# Reshaping a nanobody against a nitrate reductase

The target is a nitrate reductase from Planctomycetota, possibly just one domain of it. The site is a set of strands bordered by helices and loops.

Target sequence: MINLFGQKSPRDPDAVLRIKQWAIELLGLGSDVAVTVMQLNCTEEGCPDVETVVGILEPGCQRKFKVFKPLAEVLRDDLEKVVRESIKEQE

Starting nanobody: QVQLVESGGGSVQAGGSLRLSCAASGSTSGIYVMAWFRQAPGKGREGVAVIILGDYYRDAVKGRFTISQDNAKNTLYLQMNSLKPEDTAMYYCAAADTSNDYIDFDDEDDWQYWGQGTQVTVSS

Here is the predicted structure of the unmutated complex.
Amino acid sequence: MINLFGQKSPRDPDAVLRIKQWAIELLGLGSDVAVTVMQLNCTEEGCPDVETVVGILEPGCQRKFKVFKPLAEVLRDDLEKVVRESIKEQE
Amino acid sequence: QVQLVESGGGSVQAGGSLRLSCAASGSTSGIYVMAWFRQAPGKGREGVAVIILGDYYRDAVKGRFTISQDNAKNTLYLQMNSLKPEDTAMYYCAAADTSNDYIDFDDEDDWQYWGQGTQVTVSS
């Protein structure tokens, strides 16, 4: 949806594109997998006020990764770390 | 196309409770996130609660409001307890499907589908 005022704080649209591209690379996603990004309030102790949730929407399967940073501050290493932690449950 | 219809609003005295419902219909299979917003008189529309992976709440309502979803139906609920006069507002249900791949919870322009709203009035 387009903001009629044109003065919304920059969302850093390049950050959204970077995060989507990083998720595709890190997880080996196909072209038909949707990647979504949401910025939310963080409710955990010691957390900044805002967090980023990256959603991977595969048919019949959804995965979500939380990075405890505002959208504009998320780095590739942040996403890589949470992806690795999710895989780490192998014995 | 997705249609959202809110219900459950009304007038209560401070300290009372209300339960809002939002029924989603139409092409709902792509909906991945739903939320409640509210707009008090003379104010902008602000996010109240969102459900995606776990529950997230605006601080002013945390501990008093509970968002939930019926996983068998496309129905979103907001249980509002310990209501205060400052909770008086038009309450809206909002949703987004996968064609919108970025949402800031506090940015109403990022949400694709909206209900018509249901009024909540809390008298002192």

Numbering runs sequentially along each chain, without an antibody scheme. All structures and binding outcomes here are computed, not measured.

## 1. Y56H, F105Y, D109N

Binder Y56 in CDR2 and F105 in CDR3 rest on target L40. F105 also bonds to the backbone of target Q39, while binder D109 grazes target K8. Do these replacements improve the binder? It appears not; predicted binding hardly changes, so they are dropped.

The pose shifts: H56 reaches target L4 and L40, Y105 moves to target T36 and M38, and N109 has no steady partner. Gains may offset losses.

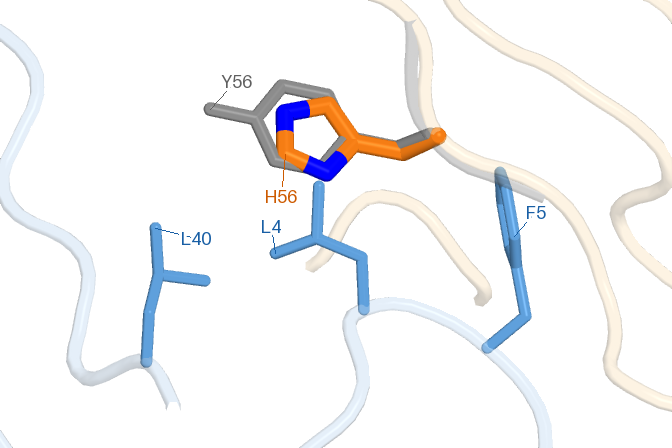
Y56H near target L4 and L40, with the old binder laid onto the new pose, the old side chain gray, the new orange and the target blue. These views use one predicted model apiece and draw its polar contacts as dashes; the description keeps to bonds found in a majority of the models.

## 2. Y102F, I103L, D107P

In CDR3, Y102 lies against target R11, V16, V37 and L71, I103 pairs with the target's V37–Q39 backbone, and D107 forms salt bridges with target K8 and R11. Where does this variant land relative to the starting design? Below it, in the prediction.

No reliable pose emerges. Proline removes a charge and constrains the loop, a plausible cost, though any of the replacements could contribute.

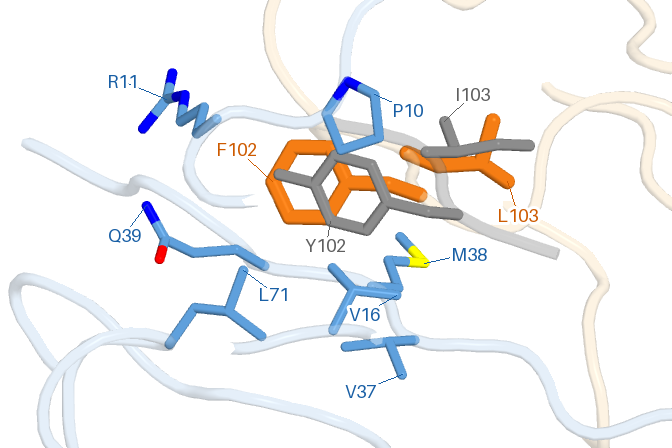
Y102F and I103L near target V16, V37, M38 and L71.

## 3. L53T, Y56L, Y102H

Binder L53 touches target K64, Y56 touches target L40, and Y102 covers the target's V16, V37 and L71 patch. Does replacing them weaken the interaction? Yes, modelled binding weakens.

The binder's placement is uncertain. Smaller side chains may bury less nonpolar surface.

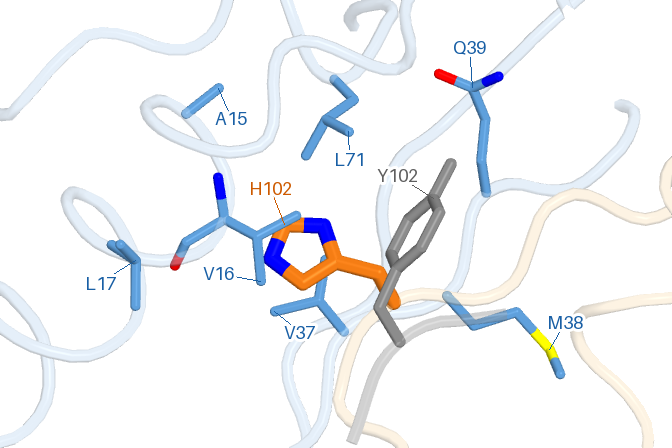
Y102H, laid onto the earlier pose, near target V16, V37 and L71.

## 4. Y102S, D106R

Binder Y102 covers that same hydrophobic patch, while D106 only brushes target N41. Is the binder improved by this pair? It appears not; predicted binding worsens.

There is no dependable pose to inspect. Serine may leave the patch uncovered, and arginine may be unwelcome near the target's basic residues.

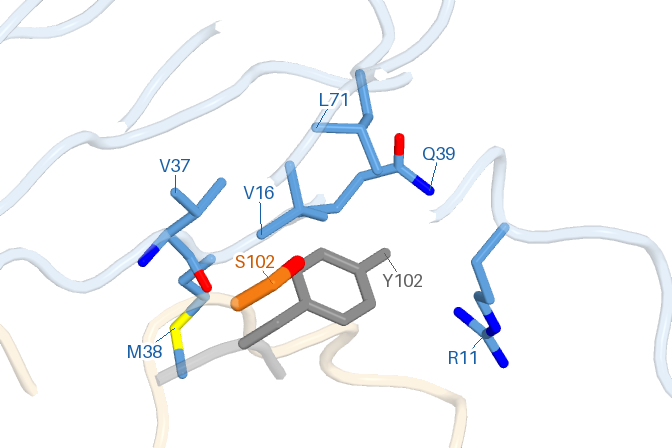
Y102S, laid onto the earlier pose, near target V16, V37 and L71.

## 5. I103Q

Binder I103 leans on target M38 and makes backbone hydrogen bonds to V37 and Q39 on either side. Where does glutamine put the design? On par with the start in predicted binding, so isoleucine stays.

The pose is different, with Q103 just reaching target N3. The tie therefore says little about whether glutamine suits the original spot.

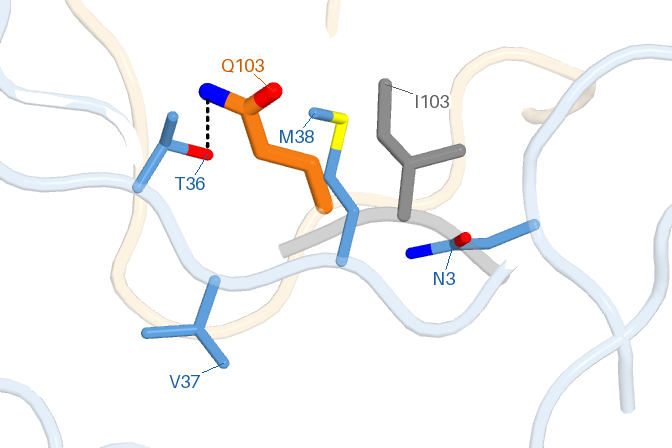
I103Q with target N3, V37 and M38.

## 6. Y56E, T98L

Binder Y56 rests on target L40, and T98 in CDR3 scarcely reaches target A34 and L57. Do these replacements weaken the interaction? No, it is predicted to tighten greatly, and this becomes the best design so far.

L98 now packs against A34 and L57, while E56 has no steady contact. Target K64 gains packing from binder I52 and a salt bridge from binder D55, though binder Y32 and D101 lose some packing. Leucine's longer, nonpolar side chain plausibly helps, but its effect is not isolated.

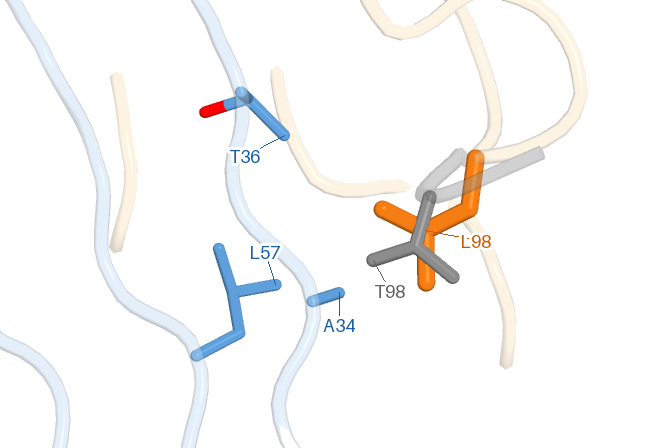
T98L beside target A34, T36 and L57.

## 7. I52Y, E56Y, D104N

In CDR2, I52 touches target M38, V53 and K64, and E56 lacks a partner. Binder D104 skims target Q39. Is the binder improved by changing all three? It appears so; predicted binding strengthens, and all are carried forward.

In a shifted pose, Y52 packs against target T36, M38 and V53, hydrogen bonding to T36 and the G55 backbone. The restored Y56 meets target L40, K64 and K66, while binder D55 loses its salt bridge. Tyrosine may suit position 52 because it combines a packing ring with a hydrogen-bonding tip.

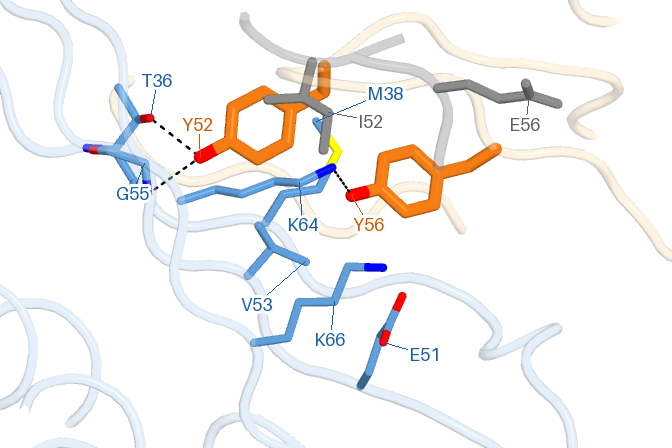
I52Y and E56Y among target T36, M38, G55 and K64.

## 8. Y32H, Y52M

Y32 in CDR1 lies on target T36 and L57, and binder Y52 bonds to target T36 and G55. Where does this variant land relative to the best design so far? Far below it in modelled binding.

The complex cannot be placed with confidence. Methionine lacks tyrosine's hydroxyl and histidine offers a smaller ring, so both may hurt.

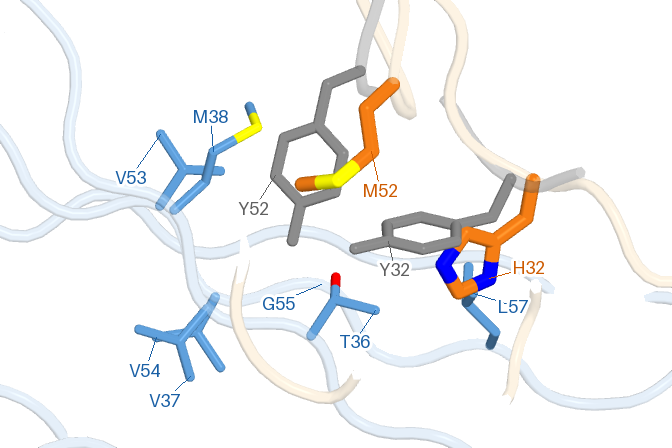
Y52M and Y32H near target T36, G55 and L57.

## 9. Y52L, D106M, D110Y

Binder Y52 bonds to target T36 and G55, D106 brushes target N41, and D110 forms a salt bridge with target R11. Does this set weaken the interaction? Yes, the predicted loss is large.

No trustworthy pose results. Giving up both the tyrosine's hydrogen bonds and acidic charge is a likely cause.

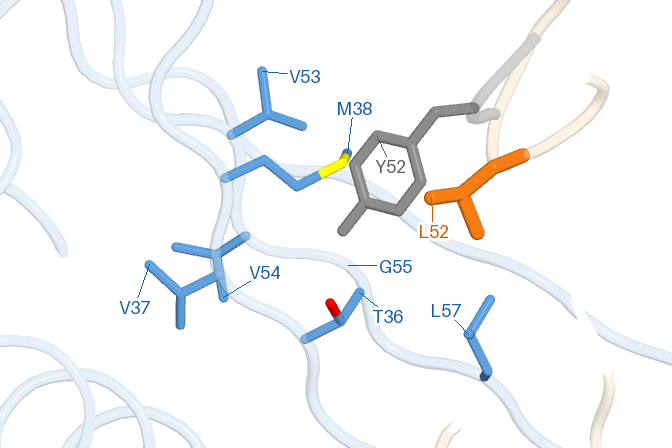
Y52L near target T36, M38 and G55.

## 10. N100V

N100 in CDR3 has no lasting contact with the target. Is the binder improved by valine here? It appears so; computed binding is better, and V100 is kept.

Valine has no steady partner either. Binder D109 gains packing against target K8, while binder D101 loses packing against target K20 and T36. These contacts do not clearly explain the gain; branched valine may influence the loop's shape.

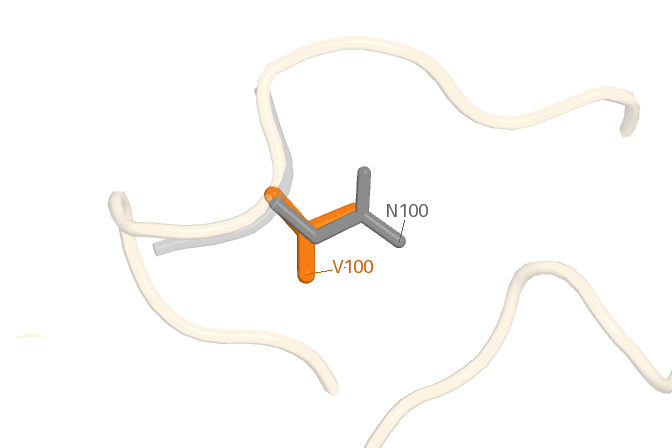
N100V, with no target residue close enough to draw.

## 11. Y32F, G54S, D59A

Binder Y32 sits against target T36 and L57, while G54 and D59 lightly touch target K64 and T43, respectively. Where does this variant fall against the best design so far? Below it, as modelled.

F32 keeps the ring's contacts, and A59 still grazes T43. S54 gains a hydrogen bond to K64, but binder L53 and Y56 lose theirs, which may be a poor exchange.

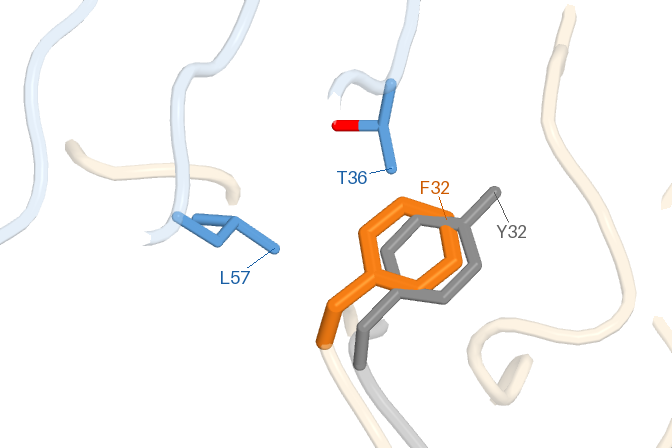
Y32F beside target T36 and L57.

## 12. V50Y, Y52M

Binder V50 and Y52 both press on target M38, with Y52 also reaching target T36, V53 and G55. Does this pair weaken the interaction? Yes, predicted binding drops sharply.

Y50 touches target M38 and L40, but M52 retains only M38, and binder L53 loses target G55 and L57. A ring at position 50 apparently cannot make up for the tyrosine at 52, and may itself crowd the interface.

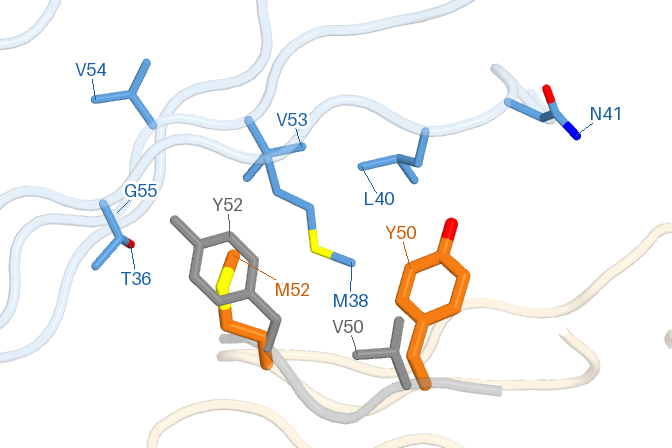
Y52M and V50Y near target T36, M38 and L40.

## 13. Y32L

The ring of binder Y32 covers target T36 and L57. Is the binder improved by leucine? It appears not; modelled binding is far worse.

The pose is unresolved, but this lone replacement shows that position 32 matters to the prediction. Hydrophobicity alone seems insufficient, perhaps because a broad, flat ring fits better.

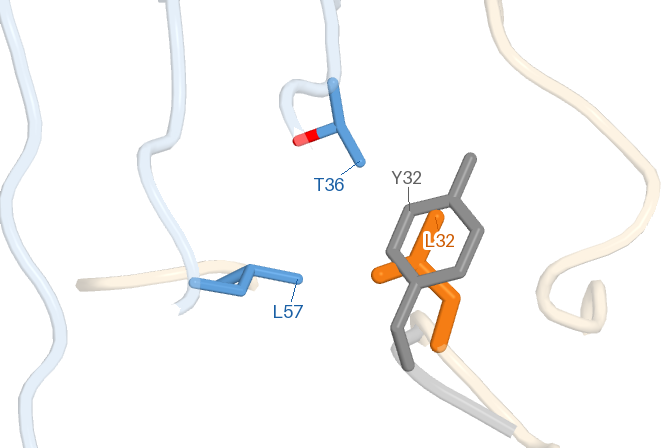
Y32L beside target T36 and L57.

## 14. D106T

Binder D106 makes only glancing contact with target N41. Where does threonine leave the design? About level with the best design so far in predicted binding, so aspartate stays.

T106 grazes N41 too, suggesting that this charge is dispensable. Binder D109 loses its packing against target K8 without evident cost.

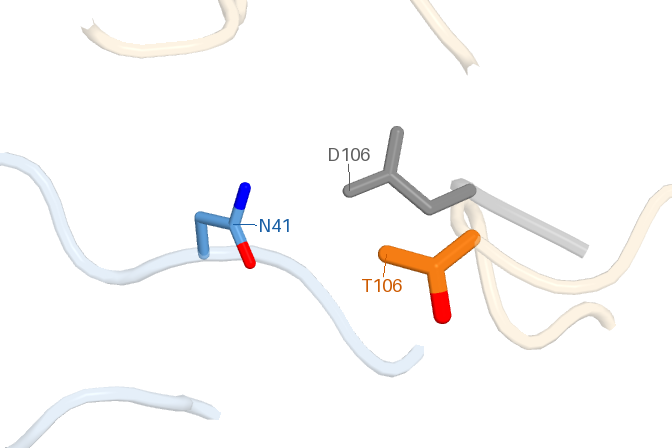
D106T beside target N41.

## 15. V50T, Y56W, I103P

Binder V50 and I103 touch target M38, I103 also pairs with the target backbone, and Y56 contacts target L40 and K64. Does changing them weaken the interaction? Yes, greatly, according to the prediction.

No convincing pose is found. Proline lacks the backbone NH needed for full strand pairing, making it a suspect, although polar threonine and bulky tryptophan may contribute.

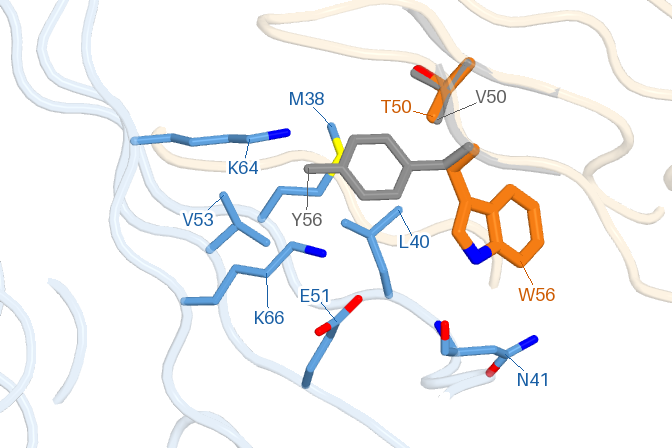
Y56W and V50T, laid onto the earlier pose, near target M38, L40 and K64.

## 16. G54N, D101E, I103L

Binder G54 skims target K64, D101 forms a salt bridge with target K20, and both D101 and I103 pair with the target backbone. Is the binder improved by these replacements? It appears not; expected binding is much worse.

E101 and L103 keep those contacts, and N54 packs against K64, which loses its hydrogen bond to binder Y56. Such modest changes do not explain so large a drop.

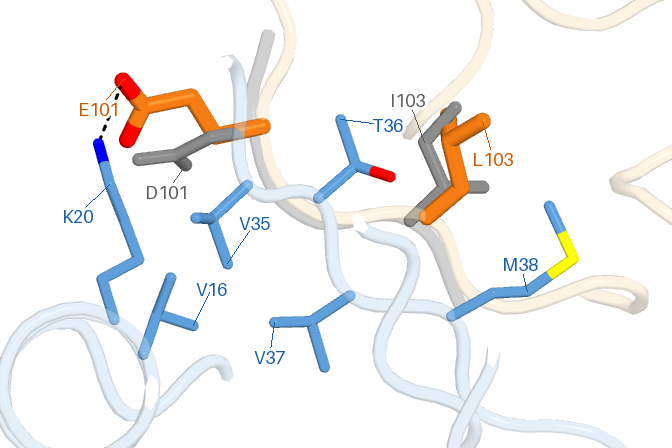
D101E and I103L near target K20, V37 and M38.

## The resulting design

Variant 10 is the overall best, carrying I52Y, T98L, N100V and D104N. It is predicted to bind far better than the start, with moderate confidence in its interface.

Final sequence: QVQLVESGGGSVQAGGSLRLSCAASGSTSGIYVMAWFRQAPGKGREGVAVIYLGDYYRDAVKGRFTISQDNAKNTLYLQMNSLKPEDTAMYYCAAADLSVDYINFDDEDDWQYWGQGTQVTVSS

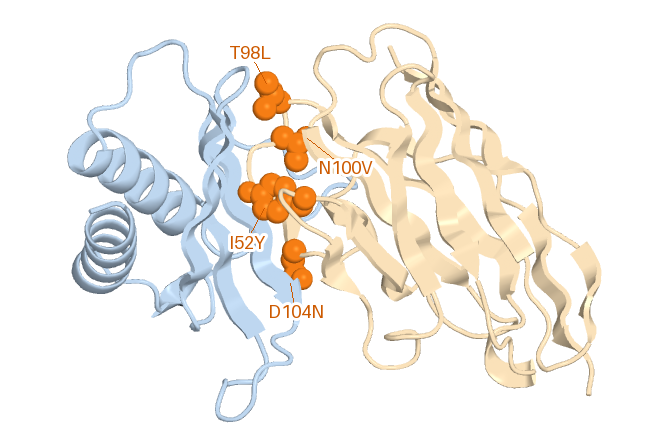
The final complex, with the target pale blue, the binder pale orange and the side chains that differ from the start as orange spheres.

## What this target wants

The predictions favor a CDR3 that pairs with the target's V37–Q39 backbone through binder D101, I103 and F105, with aromatic Y102 covering the adjoining hydrophobic patch. Acidic binder residues D101, D107 and D109 meet target K20, R11 and K8, respectively, while binder V50, Y52, I103 and W111 surround target M38.

On the binder, they also favor tyrosine at 32 for packing, tyrosine at 52 for packing and hydrogen bonds, leucine at 98 and valine at 100. Of these, only positions 32 and 100 are tested alone.

The predictions argue against leucine at 32 and, less certainly because the replacements come in groups, against aliphatic residues at 52, smaller residues at 102, side chains at G54 and proline at 103 or 107.